# Varying a minibinder against ribosomal protein uS11

Our target is the bacterial small ribosomal subunit protein uS11.

Target sequence: MSKIKKPKKTRQIVPHGQAHITASFNNTIVSITDEKGNVLTWTSGGSANFKGAREATPYAAQVVAEDAIGKAKTLHSIESVDVYIKGIGIGREQAIRGLVSGGVDIKAIFDVTPVPHNGCRKKKVRKL

Starting binder: SNAIKRELRALKREITGPAALLLMQMANYTERVLEEEEVDEEDVEILEELLRFLDIIAKDNPNDPDAQRHVRKLKRIVRKTIREIRNQ

Predicted starting complex, target first:
């Protein structure tokens, strides 16, 4: 194994990073990045072994988020994140709950879901 | 390793469209692993998860031929990277 090292390599410490949550038709995807957006780790429903699931579920979203942050804590000693959420997510709150259960502090939450062109105006009570 | 890096850099110049941000992040991560002198089994496991993530992107963009092409190319590059790391 010319590049695989024993013992495990030393990884950079990233105490504050970003958690990116993307809801899709069939899955919730969570990635953890540093402050510049460089990916540290990824987790999806496949890693959480949700075979047969046809849609993202709130429980799956929680498990995926817990696993992603757990990896980031183990590999990079992450302590806090800003959260970036994309997609209309039935599992949105559950994914956030998963991050909290994983033991990180959430400093901010941003909704970066693309808005249709003709619907880009801010509305004070739109669908909330 | 240099051939894989050249292939990856060429792909990064092609990446466009609605999935471009995610695809670029994946390509950049793969490039960082290729550039590092020290690699461990956790790096390989993360790359293998990336292959599953790429499948999800392809499924989410069924009518985007650029996304389909970019996913195919990046999967090939990631597989070559894993193989080189394992020295198969």
């Amino acid at each position: 194994m010319s590049k695989i090292k024993k013992p495990k390599k030393t990884r950079q410490i990233v105490p504050h990073g970003q958690a990116h949550i993307t809801a899709s038709f069939n899955n919730t995807i969570v990635s953890i990045t540093d402050e510049k957006g460089n990916v540290l780790t990824w987790t999806s429903g496949g890693s959480a072994n949700f075979k047969g699931a046809r849609e993202a579920t709130p429980y799956a979203a929680q498990v995926v988020a817990e696993d992603a942050i757990g990896k980031a804590k183990t590999l990079h000693s992450i302590e806090s994140v800003d959260v970036y959420i994309k997609g209309i997510g039935i599992g949105r709150e559950q994914a956030i709950r998963g991050l909290v259960s994983g033991g990180v502090d959430i400093k901010a939450i941003f909704d970066v879901t693309p808005v249709p062109h003709n619907g880009c105006r801010k509305k004070k009570v739109r669908k909330l | 390793s240099n051939a894989i890096k050249r292939e990856l850099r060429a792909l990064k110049r092609e990446i466009t469209g609605p999935a471009a941000l995610l695809l670029m992040q994946m390509a950049n991560y793969t490039e960082r692993v290729l550039e590092e002198e020290e690699v461990d089994e956790e790096d390989v496991e993360i790359l293998e998860e990336l292959l599953r993530f790429l499948d999800i992107i392809a499924k989410d963009n069924p009518n985007d031929p650029d996304a389909q092409r970019h996913v195919r190319k990046l999967k090939r590059i990631v597989r070559k990277t894993i193989r080189e790391i394992r020295n198969q």

Every structure and every effect of an edit that we discuss is computed by a structure prediction model, not measured.

## 1. M26->V

We begin with M26->V in the binder's second helix, and predicted affinity is lower. In the starting design, our incumbent, this methionine rests against target W42. With valine, the model cannot place the binder confidently. A short, branched side chain may simply fail to reach the tryptophan.

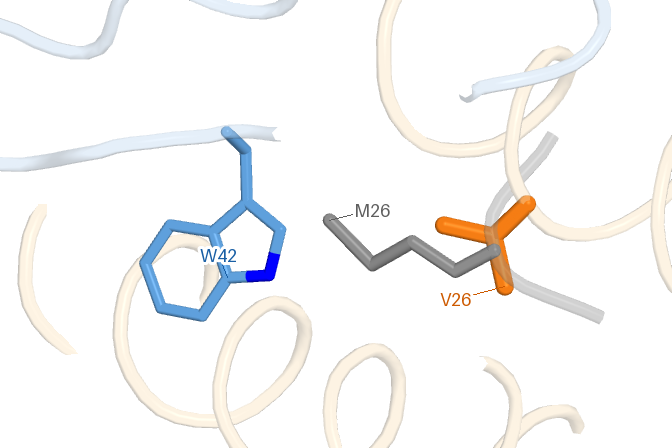
M26->V beside target W42, with the old side chain in gray, the new one in orange and the target in blue. Here and below, any dashes link polar atoms that lie close in one sampled model; the text goes by what most predictions agree on, which may be fewer bonds.

## 2. D43->W

Next comes D43->W, in the third helix, which ranks worse. The aspartate forms salt bridges with target K9 and R11. We have no reliable structure for the variant, but tryptophan is bulky and uncharged, so it presumably makes a poor partner for these two positive side chains.

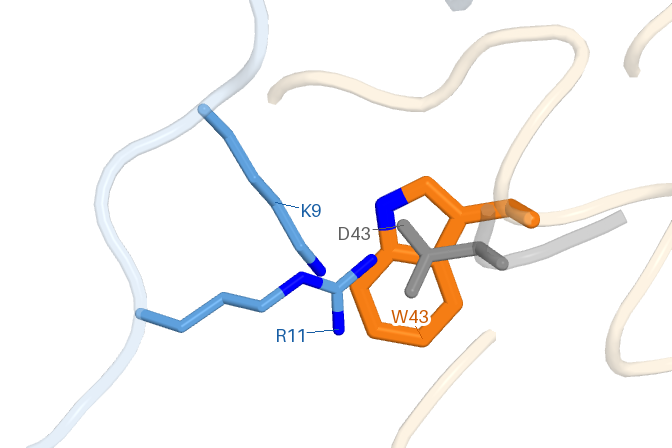
D43->W laid onto the incumbent's pose, near target K9 and R11.

## 3. Q25->N/D60->Q

The pair Q25->N/D60->Q is predicted to diminish binding. Binder Q25 lies against target V39 and W42, whereas binder D60 only grazes target S24. You might suspect the shortening at position 25, where there is more to lose, but the variant's placement is uncertain and we cannot separate the edits.

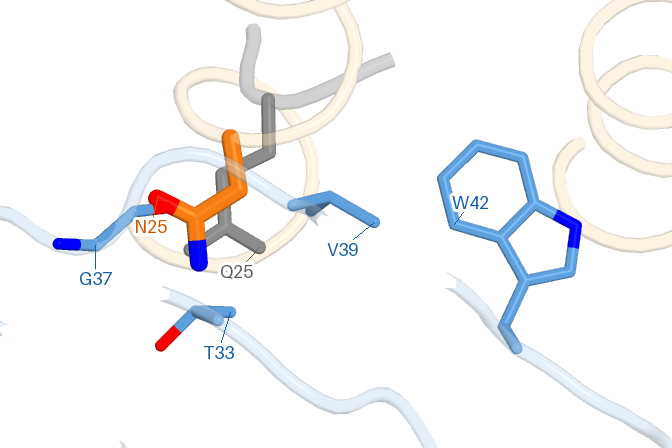
Q25->N among target T33, G37, V39 and W42.

## 4. M26->V/D43->Y

With M26->V/D43->Y, the design is less likely to bind, by the model. It gives up both the methionine touching target W42 and the charge pairing with target K9 and R11, and no clear binding mode emerges. The valine edit ranks worse on its own, so we learn little about tyrosine here.

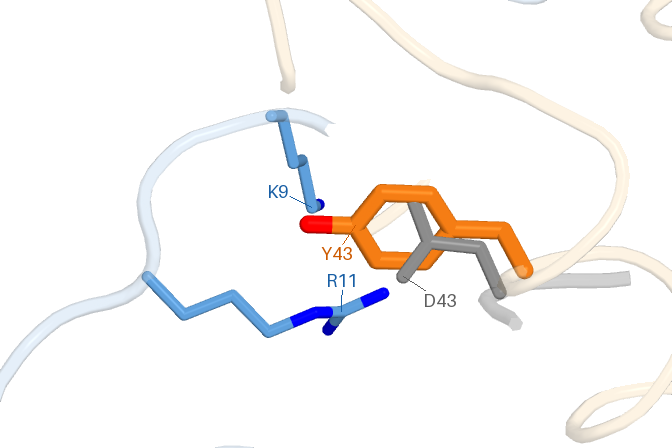
D43->Y overlaid on the incumbent's pose, with target K9 and R11.

## 5. I85->Y

Over in the fourth helix, I85->Y lowers predicted affinity. The isoleucine makes a hydrophobic contact with I4, near the target's N-terminus. A larger ring with a polar tip may fit that spot poorly, though the model offers no dependable complex in which to check.

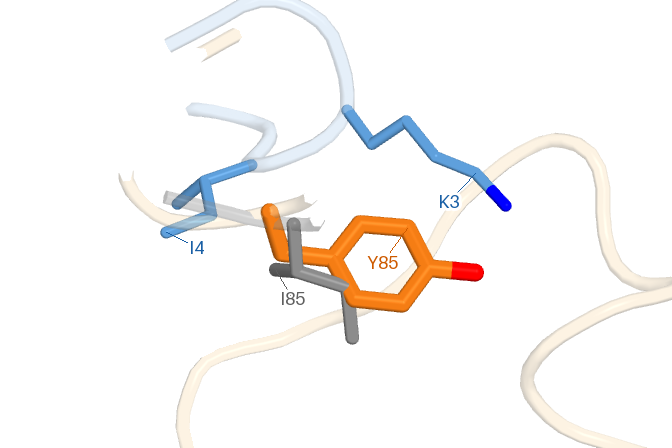
I85->Y placed on the incumbent's pose, beside target K3 and I4.

## 6. Y29->L

Back in the second helix, the Y29->L variant is predicted to bind more weakly. The tyrosine leans on target V39; where the leucine would sit is unresolved. Leucine is a perfectly good hydrophobic residue, which suggests that the ring's reach or flat shape matters too.

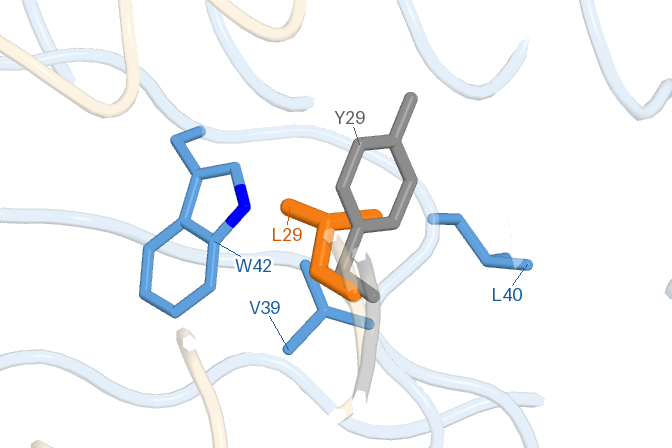
Y29->L laid onto the incumbent's pose, with target V39, L40 and W42.

## 7. E38->D

Now take E38->D, in a binder loop: it ranks worse. The glutamate lies along target K5 and K9 and forms a salt bridge with K5. Aspartate keeps the charge but is one carbon shorter. Lost reach is a reasonable guess, although the variant's geometry is too uncertain to confirm it.

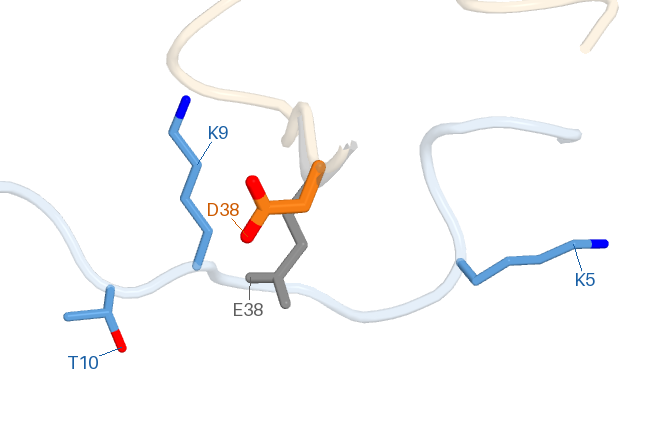
E38->D near target K5, K9 and T10.

## 8. R32->E/E49->Y

Predicted affinity is lower for R32->E/E49->Y. Binder R32 touches target N38 and hydrogen-bonds to the backbone of V39. Binder E49 meets target W42 and T43 and hydrogen-bonds to the backbone of S44. Either the charge reversal or the new ring could disturb these bonds, and the model settles on no arrangement that tells us which.

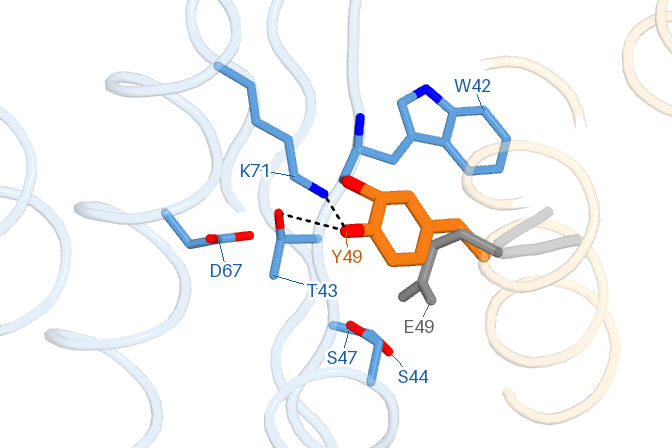
E49->Y with target W42, T43, S44, S47, D67 and K71.

## 9. Y29->V

We return to position 29 with Y29->V, which is predicted to diminish binding. The ring that meets target V39 is gone, and the binder's position is again in doubt. Two smaller aliphatic residues now point the same way: this site seems to prefer the large aromatic side chain.

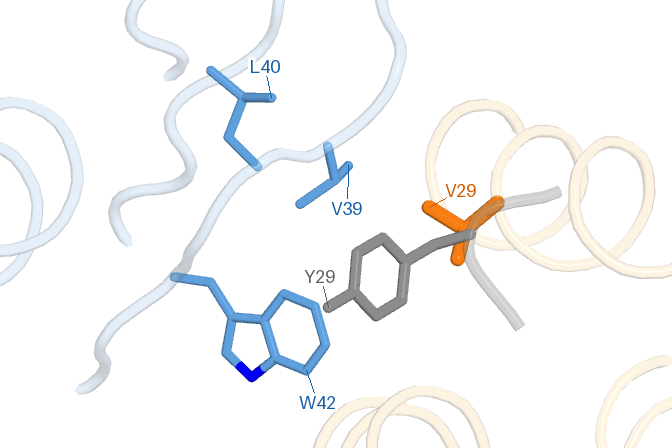
Y29->V beside target V39, L40 and W42.

## 10. R32->T

The single edit R32->T ranks worse, leaving the starting design as our incumbent. The variant yields no trustworthy complex, but threonine is probably too short to reproduce arginine's contacts with target N38 and the V39 backbone. Losing arginine may therefore also account for part of the result in variant 8.

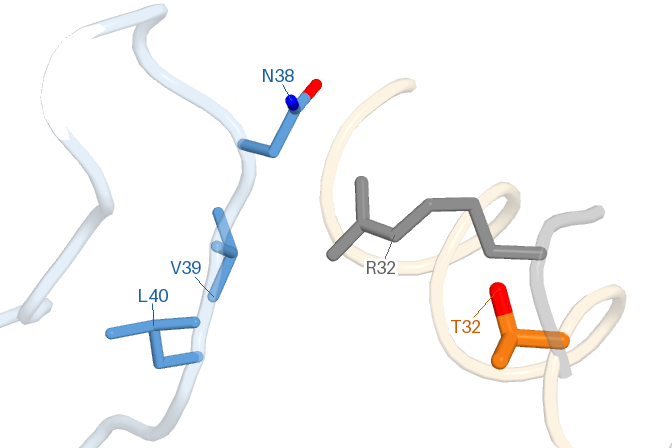
R32->T next to target N38, V39 and L40.

## 11. I46->L/L50->G

In the third helix, I46->L/L50->G is predicted to boost binding greatly, and we carry both edits forward. Where isoleucine touches target T41, leucine touches both T41 and W42, and its backbone hydrogen-bonds to W42. One turn along, binder L50 presses on that same tryptophan, while its glycine replacement hardly meets it.

Notice what happens elsewhere. The backbone of binder P18 gains a hydrogen bond to target K86, binder Q25 gains one to target S31, and binder V44 settles against target I4. Perhaps removing a side chain makes room for the tryptophan and lets the binder seat more closely. The edits arrive together, however, so neither gets the credit alone.

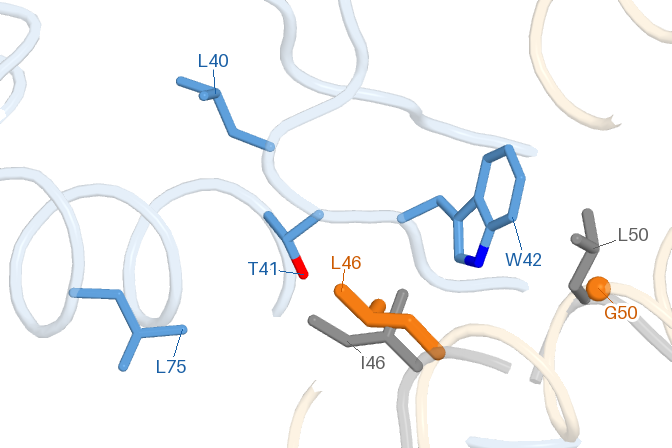
I46->L/L50->G with target L40, T41, W42 and L75.

## 12. E49->P/I85->V

Against this new incumbent, E49->P/I85->V ranks far worse. The glutamate contacts target W42 and hydrogen-bonds to S44 and S47, while proline merely brushes W42 and S47. At binder position 85, valine keeps target I4 but loses K3. The salt bridge from binder E42 to target K8 also disappears. Proline lacks the backbone NH that a helix relies on, making it a plausible culprit, but valine may contribute.

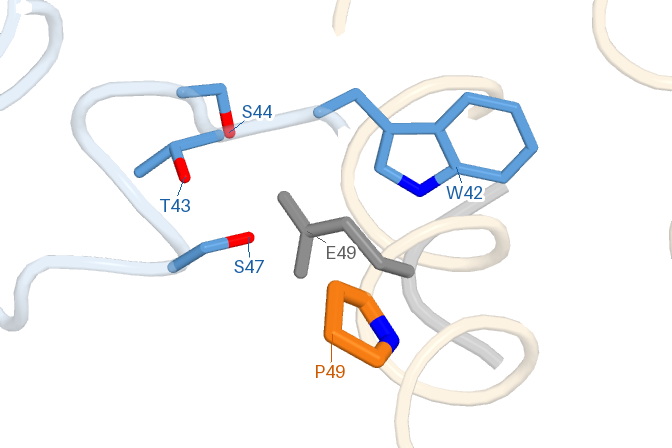
E49->P facing target W42, T43, S44 and S47.

## 13. L46->Y

With L46->Y, predicted affinity is far lower. Recall that this leucine nestles against target T41 and W42, its backbone bonded to the tryptophan. The model finds no convincing fit for the variant. Tyrosine may be too large for a place where the two chains come so close.

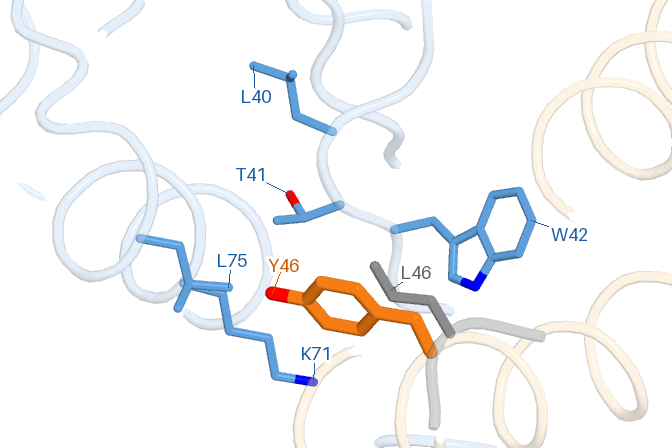
L46->Y among target L40, T41, W42, K71 and L75.

## 14. M26->K

M26->K makes the design much less likely to bind, by the model. Lysine is long and flexible like methionine, but brings a charge to a nonpolar contact with target W42, and the resulting complex is poorly defined. Put this beside the valine result, and position 26 appears to need both length and hydrophobic character.

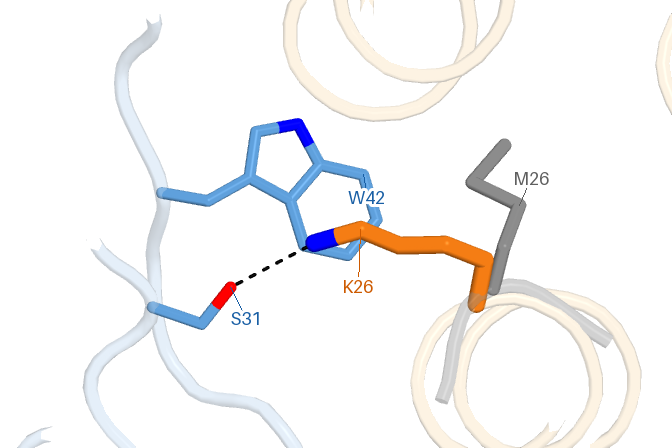
M26->K near target S31 and W42.

## 15. F53->I

The F53->I variant is predicted to bind far more tightly and becomes the incumbent. Phenylalanine contacts target I29, W42, T43 and S44; isoleucine keeps just I29 and W42. Meanwhile, binder L22 reaches target I29 and binder Y29 reaches target W42, although binder E42 loses its salt bridge with target K8.

So the edited residue touches less of the target while its neighbors touch more. One reading is that the smaller side chain on the third helix lets the second helix close onto the same hydrophobic patch.

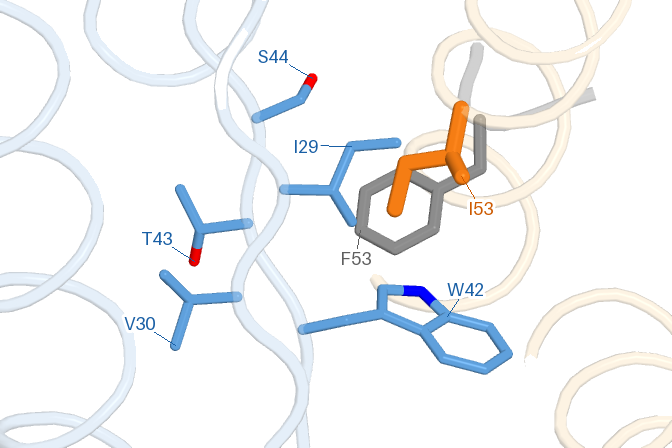
F53->I with target I29, V30, W42, T43 and S44.

## 16. E49->S

E49->S leaves predicted affinity about the same, so the incumbent keeps its glutamate. Serine gives up the packing against target W42 and T43 and the hydrogen bonds to S44, but still bonds to S47. Binder R52 also picks up a hydrogen bond to target S47, which may compensate. A well-connected residue, then, can still be replaceable.

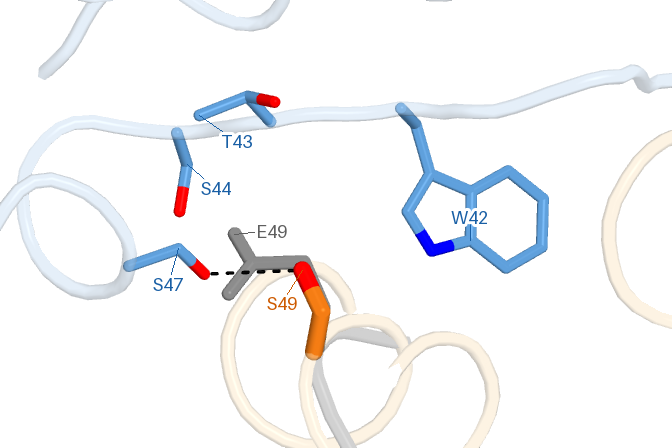
E49->S beside target W42, T43, S44 and S47.

## 17. E42->D/D43->G

The neighboring edits E42->D/D43->G are predicted to diminish binding sharply. In the incumbent, E42 rests on target L75 and D43 pairs with target K9 and R11. The variant cannot be positioned with confidence. Lost charge at position 43 would fit the tryptophan and tyrosine variants too, but glycine may also loosen the helix, and shortening residue 42 could matter.

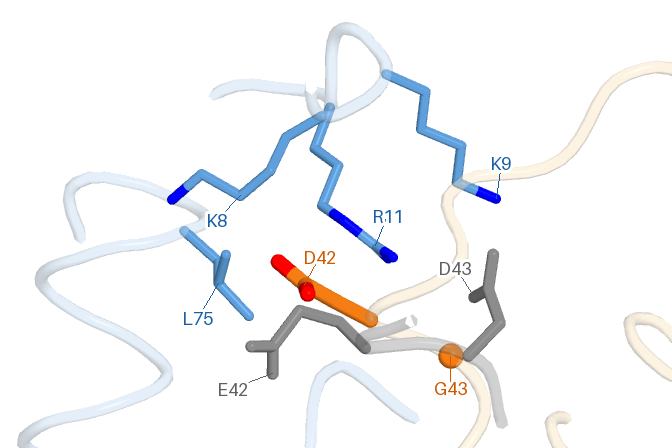
E42->D/D43->G laid onto the incumbent's pose, with target K8, K9, R11 and L75.

## What this target wants

The best design carries I46->L/L50->G/F53->I. It ranks far better than the start, and its interface is predicted with confidence.

Final binder: SNAIKRELRALKREITGPAALLLMQMANYTERVLEEEEVDEEDVELLEEGLRILDIIAKDNPNDPDAQRHVRKLKRIVRKTIREIRNQ

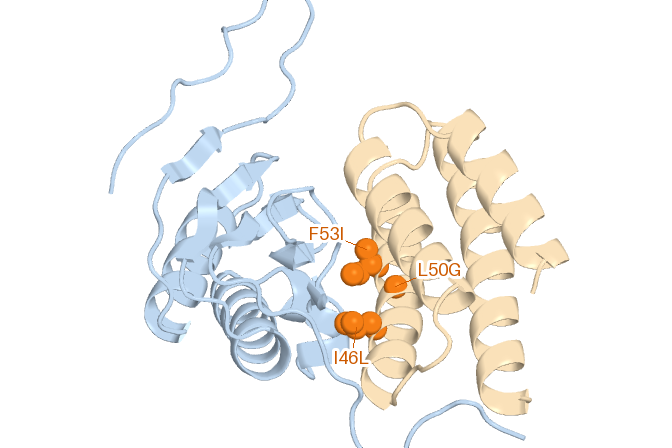
The final complex, with the target in pale blue, the binder in pale orange and side chains that differ from the start as orange spheres.

What should you take away? The predictions favor a close hydrophobic fit around target W42 and nearby T41 and I29. On the binder's second helix, that means a long, nonpolar M26 and an aromatic Y29. On the third, it means leucine at 46 together with glycine at 50, and isoleucine at 53.

Around that core, they favor a long R32 reaching the target backbone and an acidic D43 facing target K9 and R11. Glutamate is preferred to aspartate at binder position 38, at least in the starting design, while position 49 accepts either glutamate or serine as a partner for target S47.

They argue against shortening binder residues 26, 29 or 32, putting lysine at 26, removing the charge at 43, placing tyrosine at 46 or 85 and, more tentatively, interrupting the third helix with proline.